# Fitting an antibody to a tetratricopeptide repeat protein, swap by swap

A tyrosine stands out from one helix of this target, a tetratricopeptide repeat protein from Rhodobacterales, and loops from both antibody chains gather around it. Beside it lies an aspartate-rich stretch that runs from another helix into a loop.

Target sequence: MHDRLIAALDALEQGDWTAAHDIAQDDPSPEGAWMHAHLHRIEGDEGNAAYWYSRAGREKFPGTVEEEAAALRETASRAPSGPGG

Starting antibody Fv: VH: QVQLPESGPRLVKPSETLSLTCSVSGESVNSRDYFWTWIRQHPGKGLEWIGNIAYNGYTAYSPSLKTRLTISIDTSKNQFYLRLNSATAADTAVYYCARNGRIGEEDPGIVLLFDVWGQGTTVTVSS VL: DIVMTQSPLSLPVTPGEPASISCRSSQSLNPSEDFAVLDWYLQKPGQSPQLLIYLASKRFSGVPDRFSGSGSGTYFTLKISRVEAEDVGVYYCMQDLELPFTFGQGTKVEIK

A model of the two together, with the target as the first chain:
């Protein structure tokens, strides 16, 4: 499980975009980049979102922002904290 | 000013672990503004990005090295480290540490550039 | 991986004359139409690389205005309007749009 990504999603659900963004920008991984892209998508910064999708190795998520948050949460829950894979 | 000297053994035998230290001075590695980076330069070839690490230990690794690579950070010593297992002659290079950080204030927040580099240290992998 | 290809690989110059280096990428470096994520570095003899240009065209702090960058998509150019002796070294383009970050093979600029 990617605990900091879960924390970012939790902060966003509480309406704290800035706390979520702080967590995402501190994570250089592709998953951190995806969360970062999601946050810029929510605020309407299309250029920044496109950049961070590229850093994540992804195209813009095709569903709604709510569906993307669910996809991010599922990915974070499956992330290995050990040999879980 | 900020300096990033690299240190460690300059000669490594094949199959052994290549280990380097970057000692940061002039600022703290415990900073949310930067990722701390290893980059290497092969003889007669270009530069190769190895990986980044954040102050909190989160990493991004080059896929070609990922299975052999560990980057770690010690904020109390203001240092970060490179370990590359199972060294081969192909790992012979000049190794740089670098700071990956935000530079342009007019940019949309996407500029994470290598604005400060160490002097580089040559590591030879040879029997 | 995004492949970065520079031309020429060796560029002998006469001081006071212009110089031009090109860089091509295997895919677009524009995440959007507004900007390209392409940087230029110079490695002077015996030194580590130093940043010159970022976002294809923006000069890093302290870089002389004789250096300029241009281009978008998959084709980029670094120009030196009047080469000085201190400009000798190896120039690299780099993309930091996608992991892994990748560099061109370098262009050696030297006084002829």

Binder residues are labelled VH or VL and numbered sequentially along each chain; residues without a chain label belong to the target. Nothing here was measured, and every structure and effect comes from computational prediction.

At the start, VH Arg32 forms salt bridges with Asp22 and Asp26, VH Tyr55 hydrogen-bonds to Asp26, and VH Phe35 lies against Asp26 and Pro28. VL works mainly around Tyr51, Ser54 and Arg55. Each variant is compared with the working design, the best one so far.

## VH A54G, N56Y and I110L

With VH A54G, N56Y and I110L together, predicted affinity rises. In CDR-H2, VH Asn56 only grazed Arg4 and Asp26, whereas the broader tyrosine packs against both and against Ile23. VH Gly54 stays as peripheral as the alanine was. In CDR-H3, VH Leu110 keeps the isoleucine's contact with Tyr51 and adds Asn48.

VH Phe35 also reaches Asp27 and VH Asn52 meets Pro28, though VH Tyr55 loses its hydrogen bond. Broader packing probably explains the gain, but no single swap can claim it. All three enter the working design.

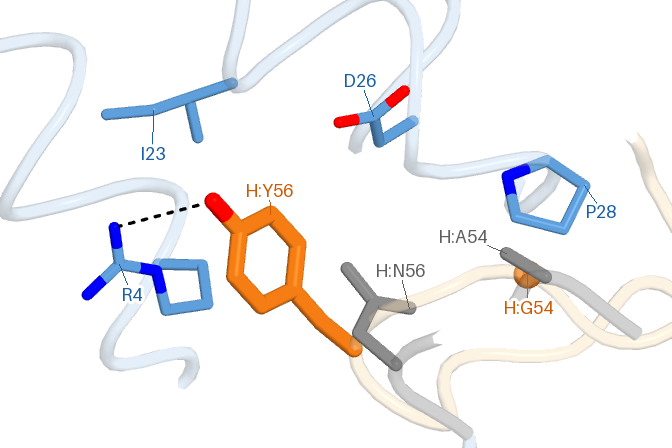
VH N56Y and A54G near Arg4, Ile23, Asp26 and Pro28, with old side chains gray, new ones orange and target residues blue. Only one of the repeated predictions is pictured each time, with dashes for its possible hydrogen bonds; the discussion ignores those that don't recur across predictions.

## VH R32K and L110Q, VL V37E

Combining VH R32K, VH L110Q and VL V37E brings a large predicted loss, and the complex cannot be placed with confidence. VH Arg32 was paired with Asp26, while VH Leu110 and VL Val37 rested on Tyr51. Lysine keeps the charge, but glutamine and glutamate bring polar groups to an aromatic face, which may be the problem.

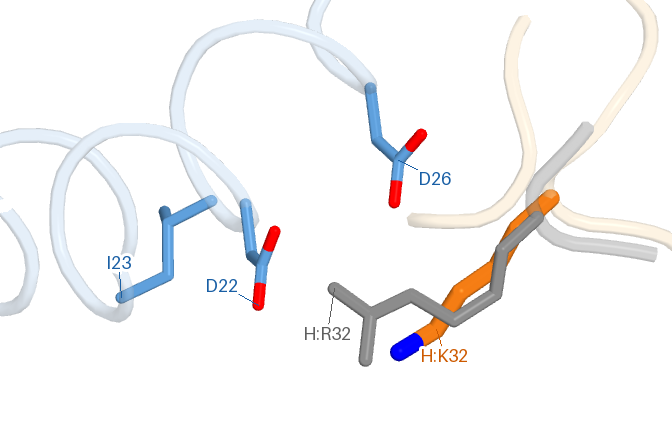
VH R32K beside Asp22, Ile23 and Asp26.

## VH F35W and L110F, VL V37L

The variant carrying VH F35W, VH L110F and VL V37L is predicted to bind far more weakly, again without a reliable pose. Each swap enlarges a hydrophobic residue already in contact: VH Phe35 on Asp26, Asp27 and Pro28, the other two on Tyr51. Crowding is plausible, though we cannot tell where.

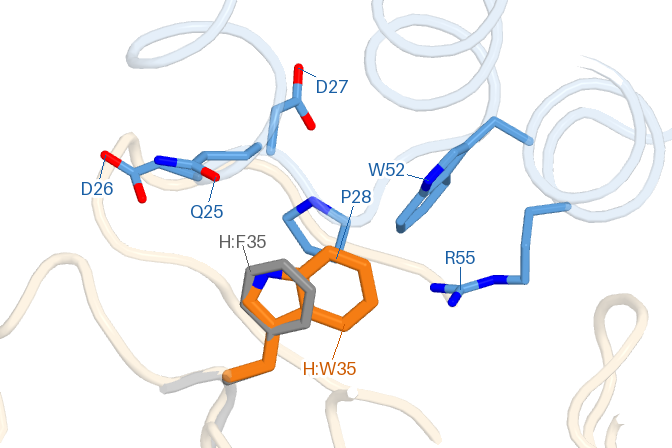
VH F35W laid onto the working design's pose, near Asp26, Asp27 and Pro28.

## VH G57F

VH G57F makes the modelled interface deteriorate sharply. The CDR-H2 glycine only brushed Pro83. Phenylalanine finds no lasting partner, and the antibody binds in a different pose, suggesting that this loop position has trouble accommodating a bulky ring.

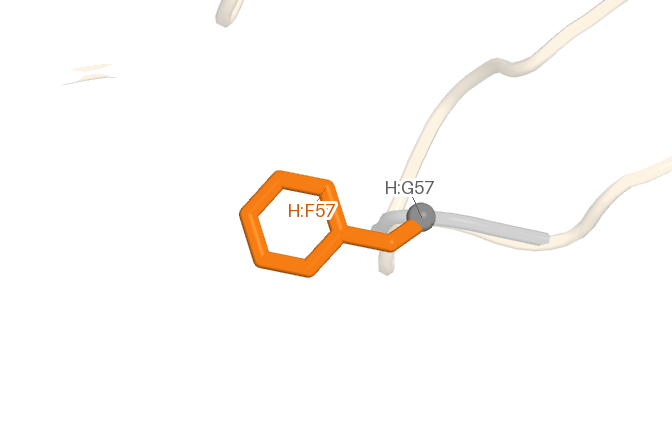
VH G57F, with the old binder laid onto the new pose and no target residue close enough to draw.

## VL F101Y

Predicted affinity falls steeply with VL F101Y. The CDR-L3 phenylalanine packed on Arg55, and tyrosine keeps that contact while adding a hydrogen bond. However, the pose shifts. VH Tyr55 and Tyr56 gain backbone hydrogen bonds to Asp26, but VH Arg32 loses its salt bridge there and VH Phe35 leaves Asp27. Accommodating one hydroxyl may disturb the fit across the site.

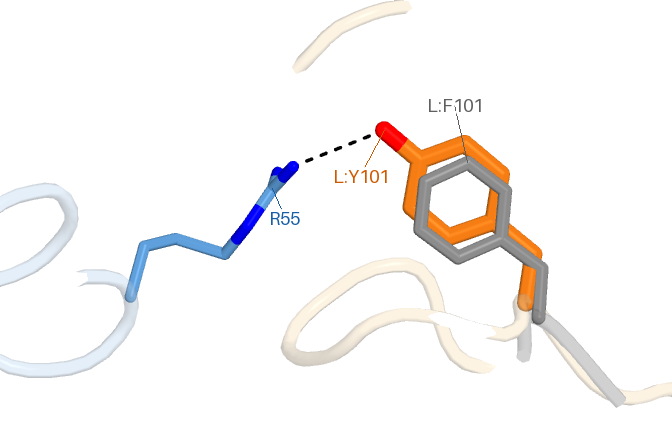
VL F101Y at Arg55, with the old binder laid onto the new pose.

## VL F101R

At the same position, VL F101R also gives a large predicted loss. A ring that lay against Arg55 becomes a positive charge beside it, and the pose changes. Repulsion is a likely contributor. Together with the tyrosine result, this suggests a preference for a nonpolar ring here.

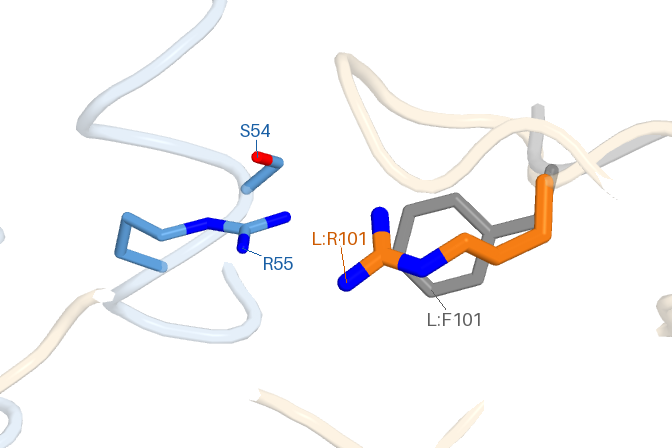
VL F101R near Ser54 and Arg55, with the old binder laid onto the new pose.

## VH L112D

With VH L112D, the antibody is predicted to bind much more weakly. The CDR-H3 leucine was in marginal contact with Trp52, while aspartate hydrogen-bonds to Tyr51 and forms a salt bridge with Arg55. Elsewhere, VH Arg32 trades Asp26 for Asp22 and VH Phe35 loses Asp27.

The attractive new contacts do not explain the result. Stripping water from a carboxylate in these aromatic surroundings may cost more than they return.

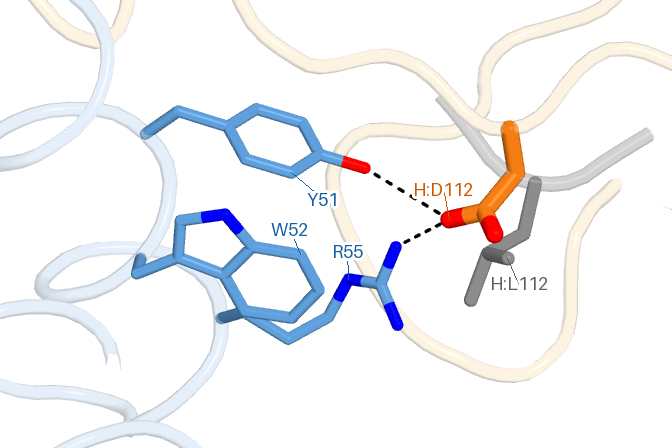
VH L112D among Tyr51, Trp52 and Arg55.

## VH Y58F

VH Y58F removes just a hydroxyl, yet predicted affinity drops a long way. The CDR-H2 tyrosine touched His2, Arg4, Asp27, Gly82 and Pro83. In a shifted pose, phenylalanine keeps Arg4 and Asp27 but exchanges the rest for Asp26 and Pro28, and VH Phe35 slips off Asp27. The loss may reflect where the new ring settles more than any need for the hydroxyl.

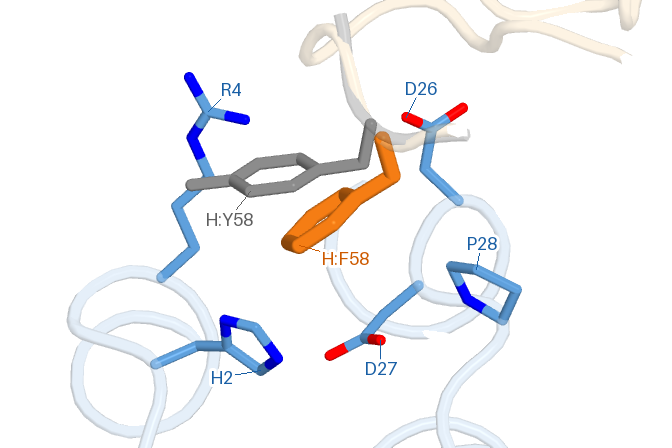
VH Y58F near His2, Arg4, Asp26, Asp27 and Pro28, with the old binder laid onto the new pose.

## VH L112P, VL L97F and E98I

Under VH L112P, VL L97F and VL E98I, the modelled interface deteriorates badly. VL Phe97 still packs on Tyr51 and Ser54, but lacks the leucine's backbone-to-backbone hydrogen bond with Arg55. VH Pro112 and VL Ile98 remain on the fringe, and VH Asn52 loses Pro28. The missing hydrogen bond could matter, as could proline's constraint on CDR-H3.

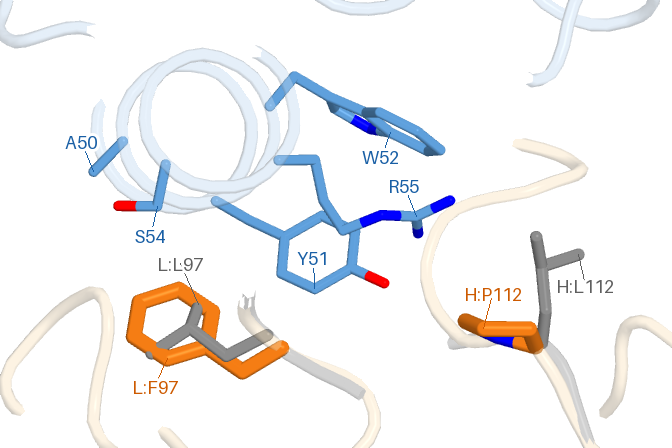
VL L97F and VH L112P around Tyr51, Trp52, Ser54 and Arg55.

## VH Y56F, VL L97I and E98D

Three conservative swaps, VH Y56F, VL L97I and VL E98D, add up to a predicted loss. The pose shifts, and VH Phe56 gives up Arg4 for Asp22 while gaining a backbone hydrogen bond to Asp26. VL Ile97 keeps only Ser54, losing Tyr51 and the bond to Arg55, and VL Asp98 makes little contact. Isoleucine branches closer to the backbone than leucine and may fit less well, but the swaps cannot be separated.

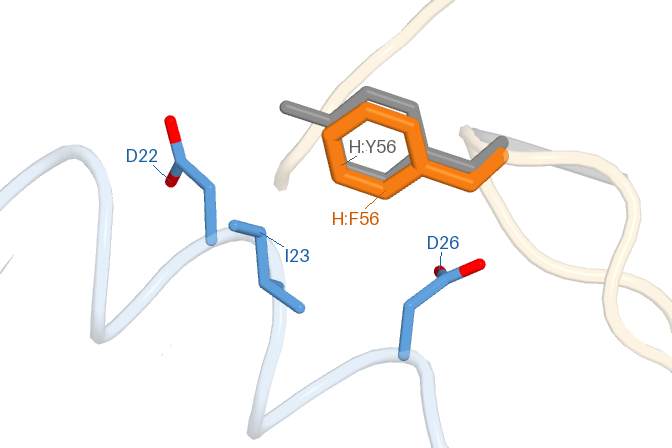
VH Y56F near Asp22, Ile23 and Asp26, with the old binder laid onto the new pose.

## VH F35M

On its own, VH F35M is predicted to weaken binding greatly. The CDR-H1 ring spanned Asp26, Asp27 and Pro28, whereas methionine scarcely reaches Asp26. VH Asn52 also loses Pro28. Hydrophobicity alone seems insufficient: a flat, rigid ring probably covers this stretch in a way a flexible chain cannot.

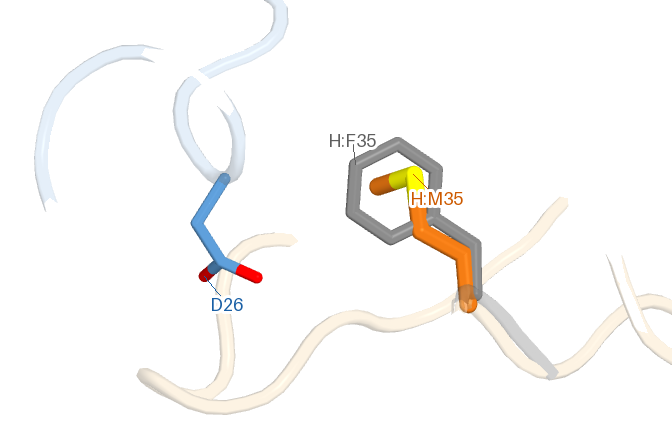
VH F35M beside Asp26, with the old binder laid onto the new pose.

## VL L99E

VL L99E produces a heavy predicted loss, with no trustworthy pose. The CDR-L3 leucine had only glancing contact with Pro30 and Arg55. Glutamate might seem a natural partner for that arginine, but the aspartate-rich stretch is also nearby and could repel it. Without a pose, that remains a guess.

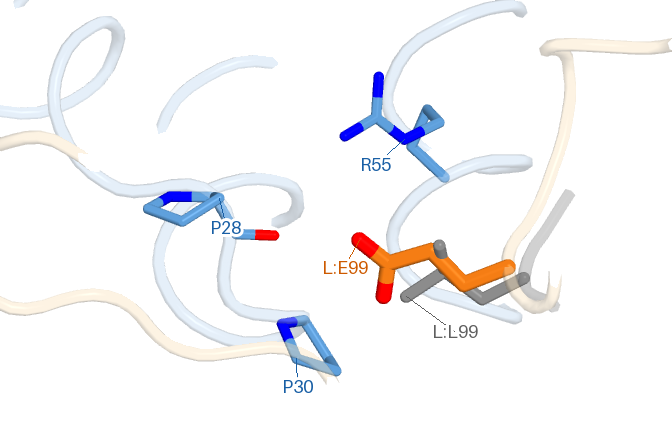
VL L99E laid onto the working design's pose, near Pro28, Pro30 and Arg55.

## VH Y55R

With VH Y55R, the antibody is predicted to bind more tightly. The CDR-H2 tyrosine simply packed on Asp26; arginine keeps the packing and adds a salt bridge. VH Arg32 moves from Asp26 to Asp22, and VH Tyr56 loses Ile23.

Each aspartate now has its own positive partner, which likely explains the gain. Since VH Arg32 made the same move in weaker variants, keeping Asp26 paired seems to be the difference. The swap joins the working design.

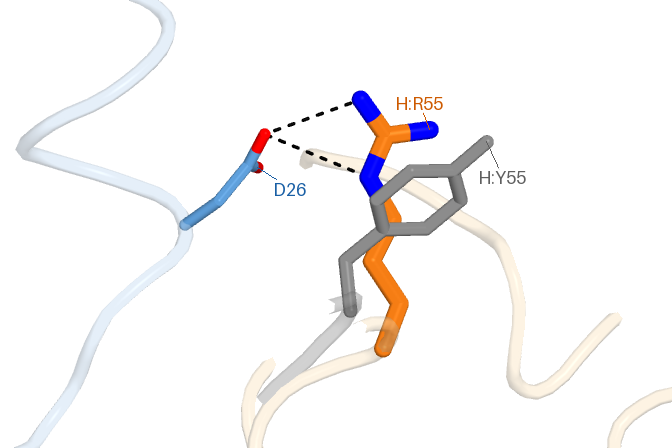
VH Y55R at Asp26.

## VH Y58A

VH Y58A leaves predicted affinity about level. Alanine touches Met1 and Asp27, giving up His2, Arg4, Gly82 and Pro83, and VL Phe35 loses Tyr51. The tyrosine's wide reach apparently contributes little, at least with VH Arg55 present. This fits the idea that phenylalanine suffered from the pose it adopted. The working design keeps tyrosine.

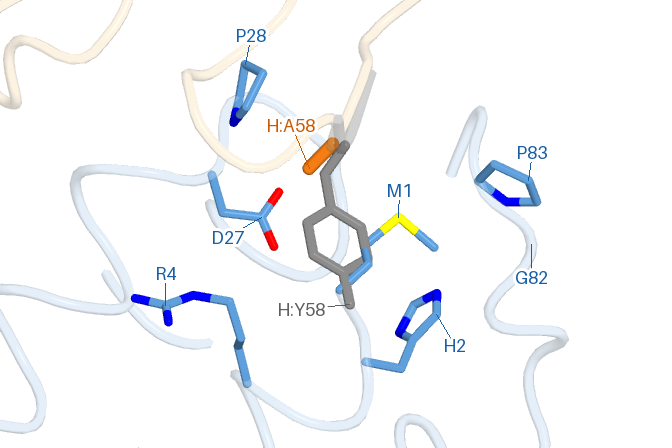
VH Y58A near Met1, His2, Arg4, Asp27, Gly82 and Pro83.

## VH G57S, VL S32F and L99Y

Together, VH G57S, VL S32F and VL L99Y make no clear difference to predicted binding. All three positions were peripheral. Now VH Ser57 packs on Pro83, VL Phe32 covers Glu46, Gly47 and Ala50, and VL Tyr99 lies against Arg55 while hydrogen-bonding to the Pro28 backbone.

Meanwhile, VH Ala60 loses Pro28, and the VL Asp96 backbone switches its hydrogen bond from Tyr51 to Arg55. Gains and losses may cancel, and none of these swaps is kept.

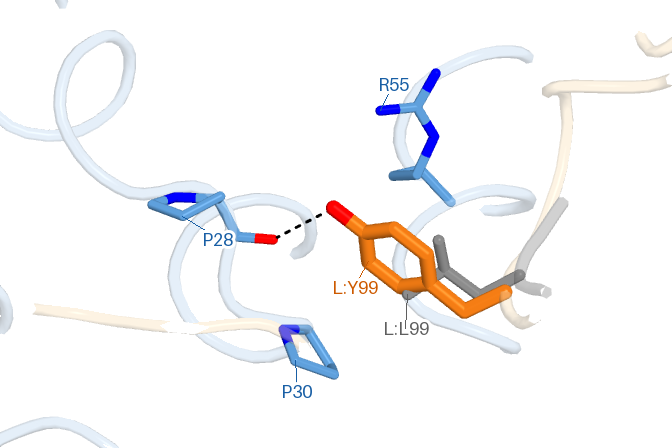
VL L99Y near Pro28, Pro30 and Arg55.

## VH F35A and R55D, VL D96S

Predicted affinity falls sharply with VH F35A, VH R55D and VL D96S. VH Ala35 has no steady contact where the ring covered Gln25 through Pro28. VH Asp55 makes a backbone hydrogen bond to Asp26 but replaces the salt bridge with like charges side by side. VL Ser96 preserves the backbone bond to Tyr51, so the VH swaps are the likelier causes.

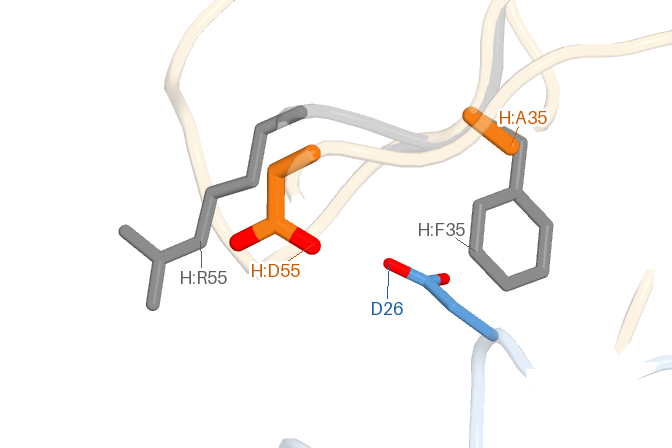
VH F35A and R55D near Asp26, with the old binder laid onto the new pose.

## The resulting design

The best design carries VH A54G, Y55R, N56Y and I110L, with VL unchanged. It is predicted to bind far more tightly than the start, with a confidently modelled interface.

Final sequences: VH: QVQLPESGPRLVKPSETLSLTCSVSGESVNSRDYFWTWIRQHPGKGLEWIGNIGRYGYTAYSPSLKTRLTISIDTSKNQFYLRLNSATAADTAVYYCARNGRIGEEDPGLVLLFDVWGQGTTVTVSS VL: DIVMTQSPLSLPVTPGEPASISCRSSQSLNPSEDFAVLDWYLQKPGQSPQLLIYLASKRFSGVPDRFSGSGSGTYFTLKISRVEAEDVGVYYCMQDLELPFTFGQGTKVEIK

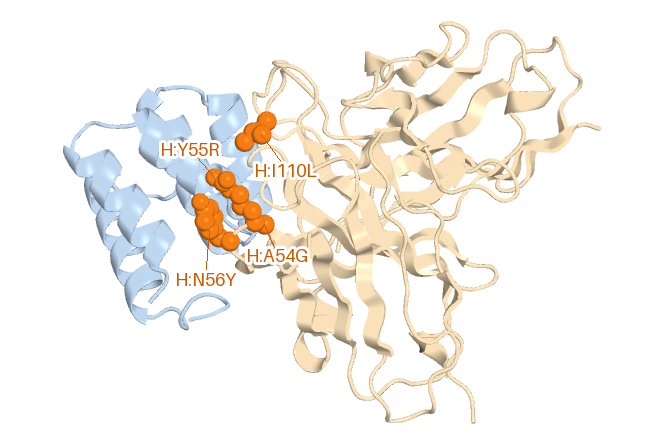
The final complex, with the target pale blue, the binder pale orange and side chains that differ from the start as orange spheres.

## What this target wants

On the acidic side, the predictions favor arginines at VH 32 and VH 55, paired with Asp22 and Asp26, and phenylalanine at VH 35 across Gln25 to Pro28. Tyrosine at VH 56, against Arg4 and Asp26, and leucine at VH 110, finally against His36 and Trp52, belong to the favored set, though neither was tested alone.

Around Tyr51 and Arg55, they favor the existing nonpolar contacts: VL Val37, VL Leu97 with its backbone hydrogen bond, and VL Phe101. These two patches appear to carry the interface, while extra contacts at the rim bring no clear predicted gain.

The predictions argue against acids at VH 112 and VL 99, a bulky ring at VH 57, phenylalanine at VH 58, polar or charged replacements at VL 101, and losing the ring at VH 35. A new hydrogen bond or salt bridge seems to help only when the surrounding fit survives it.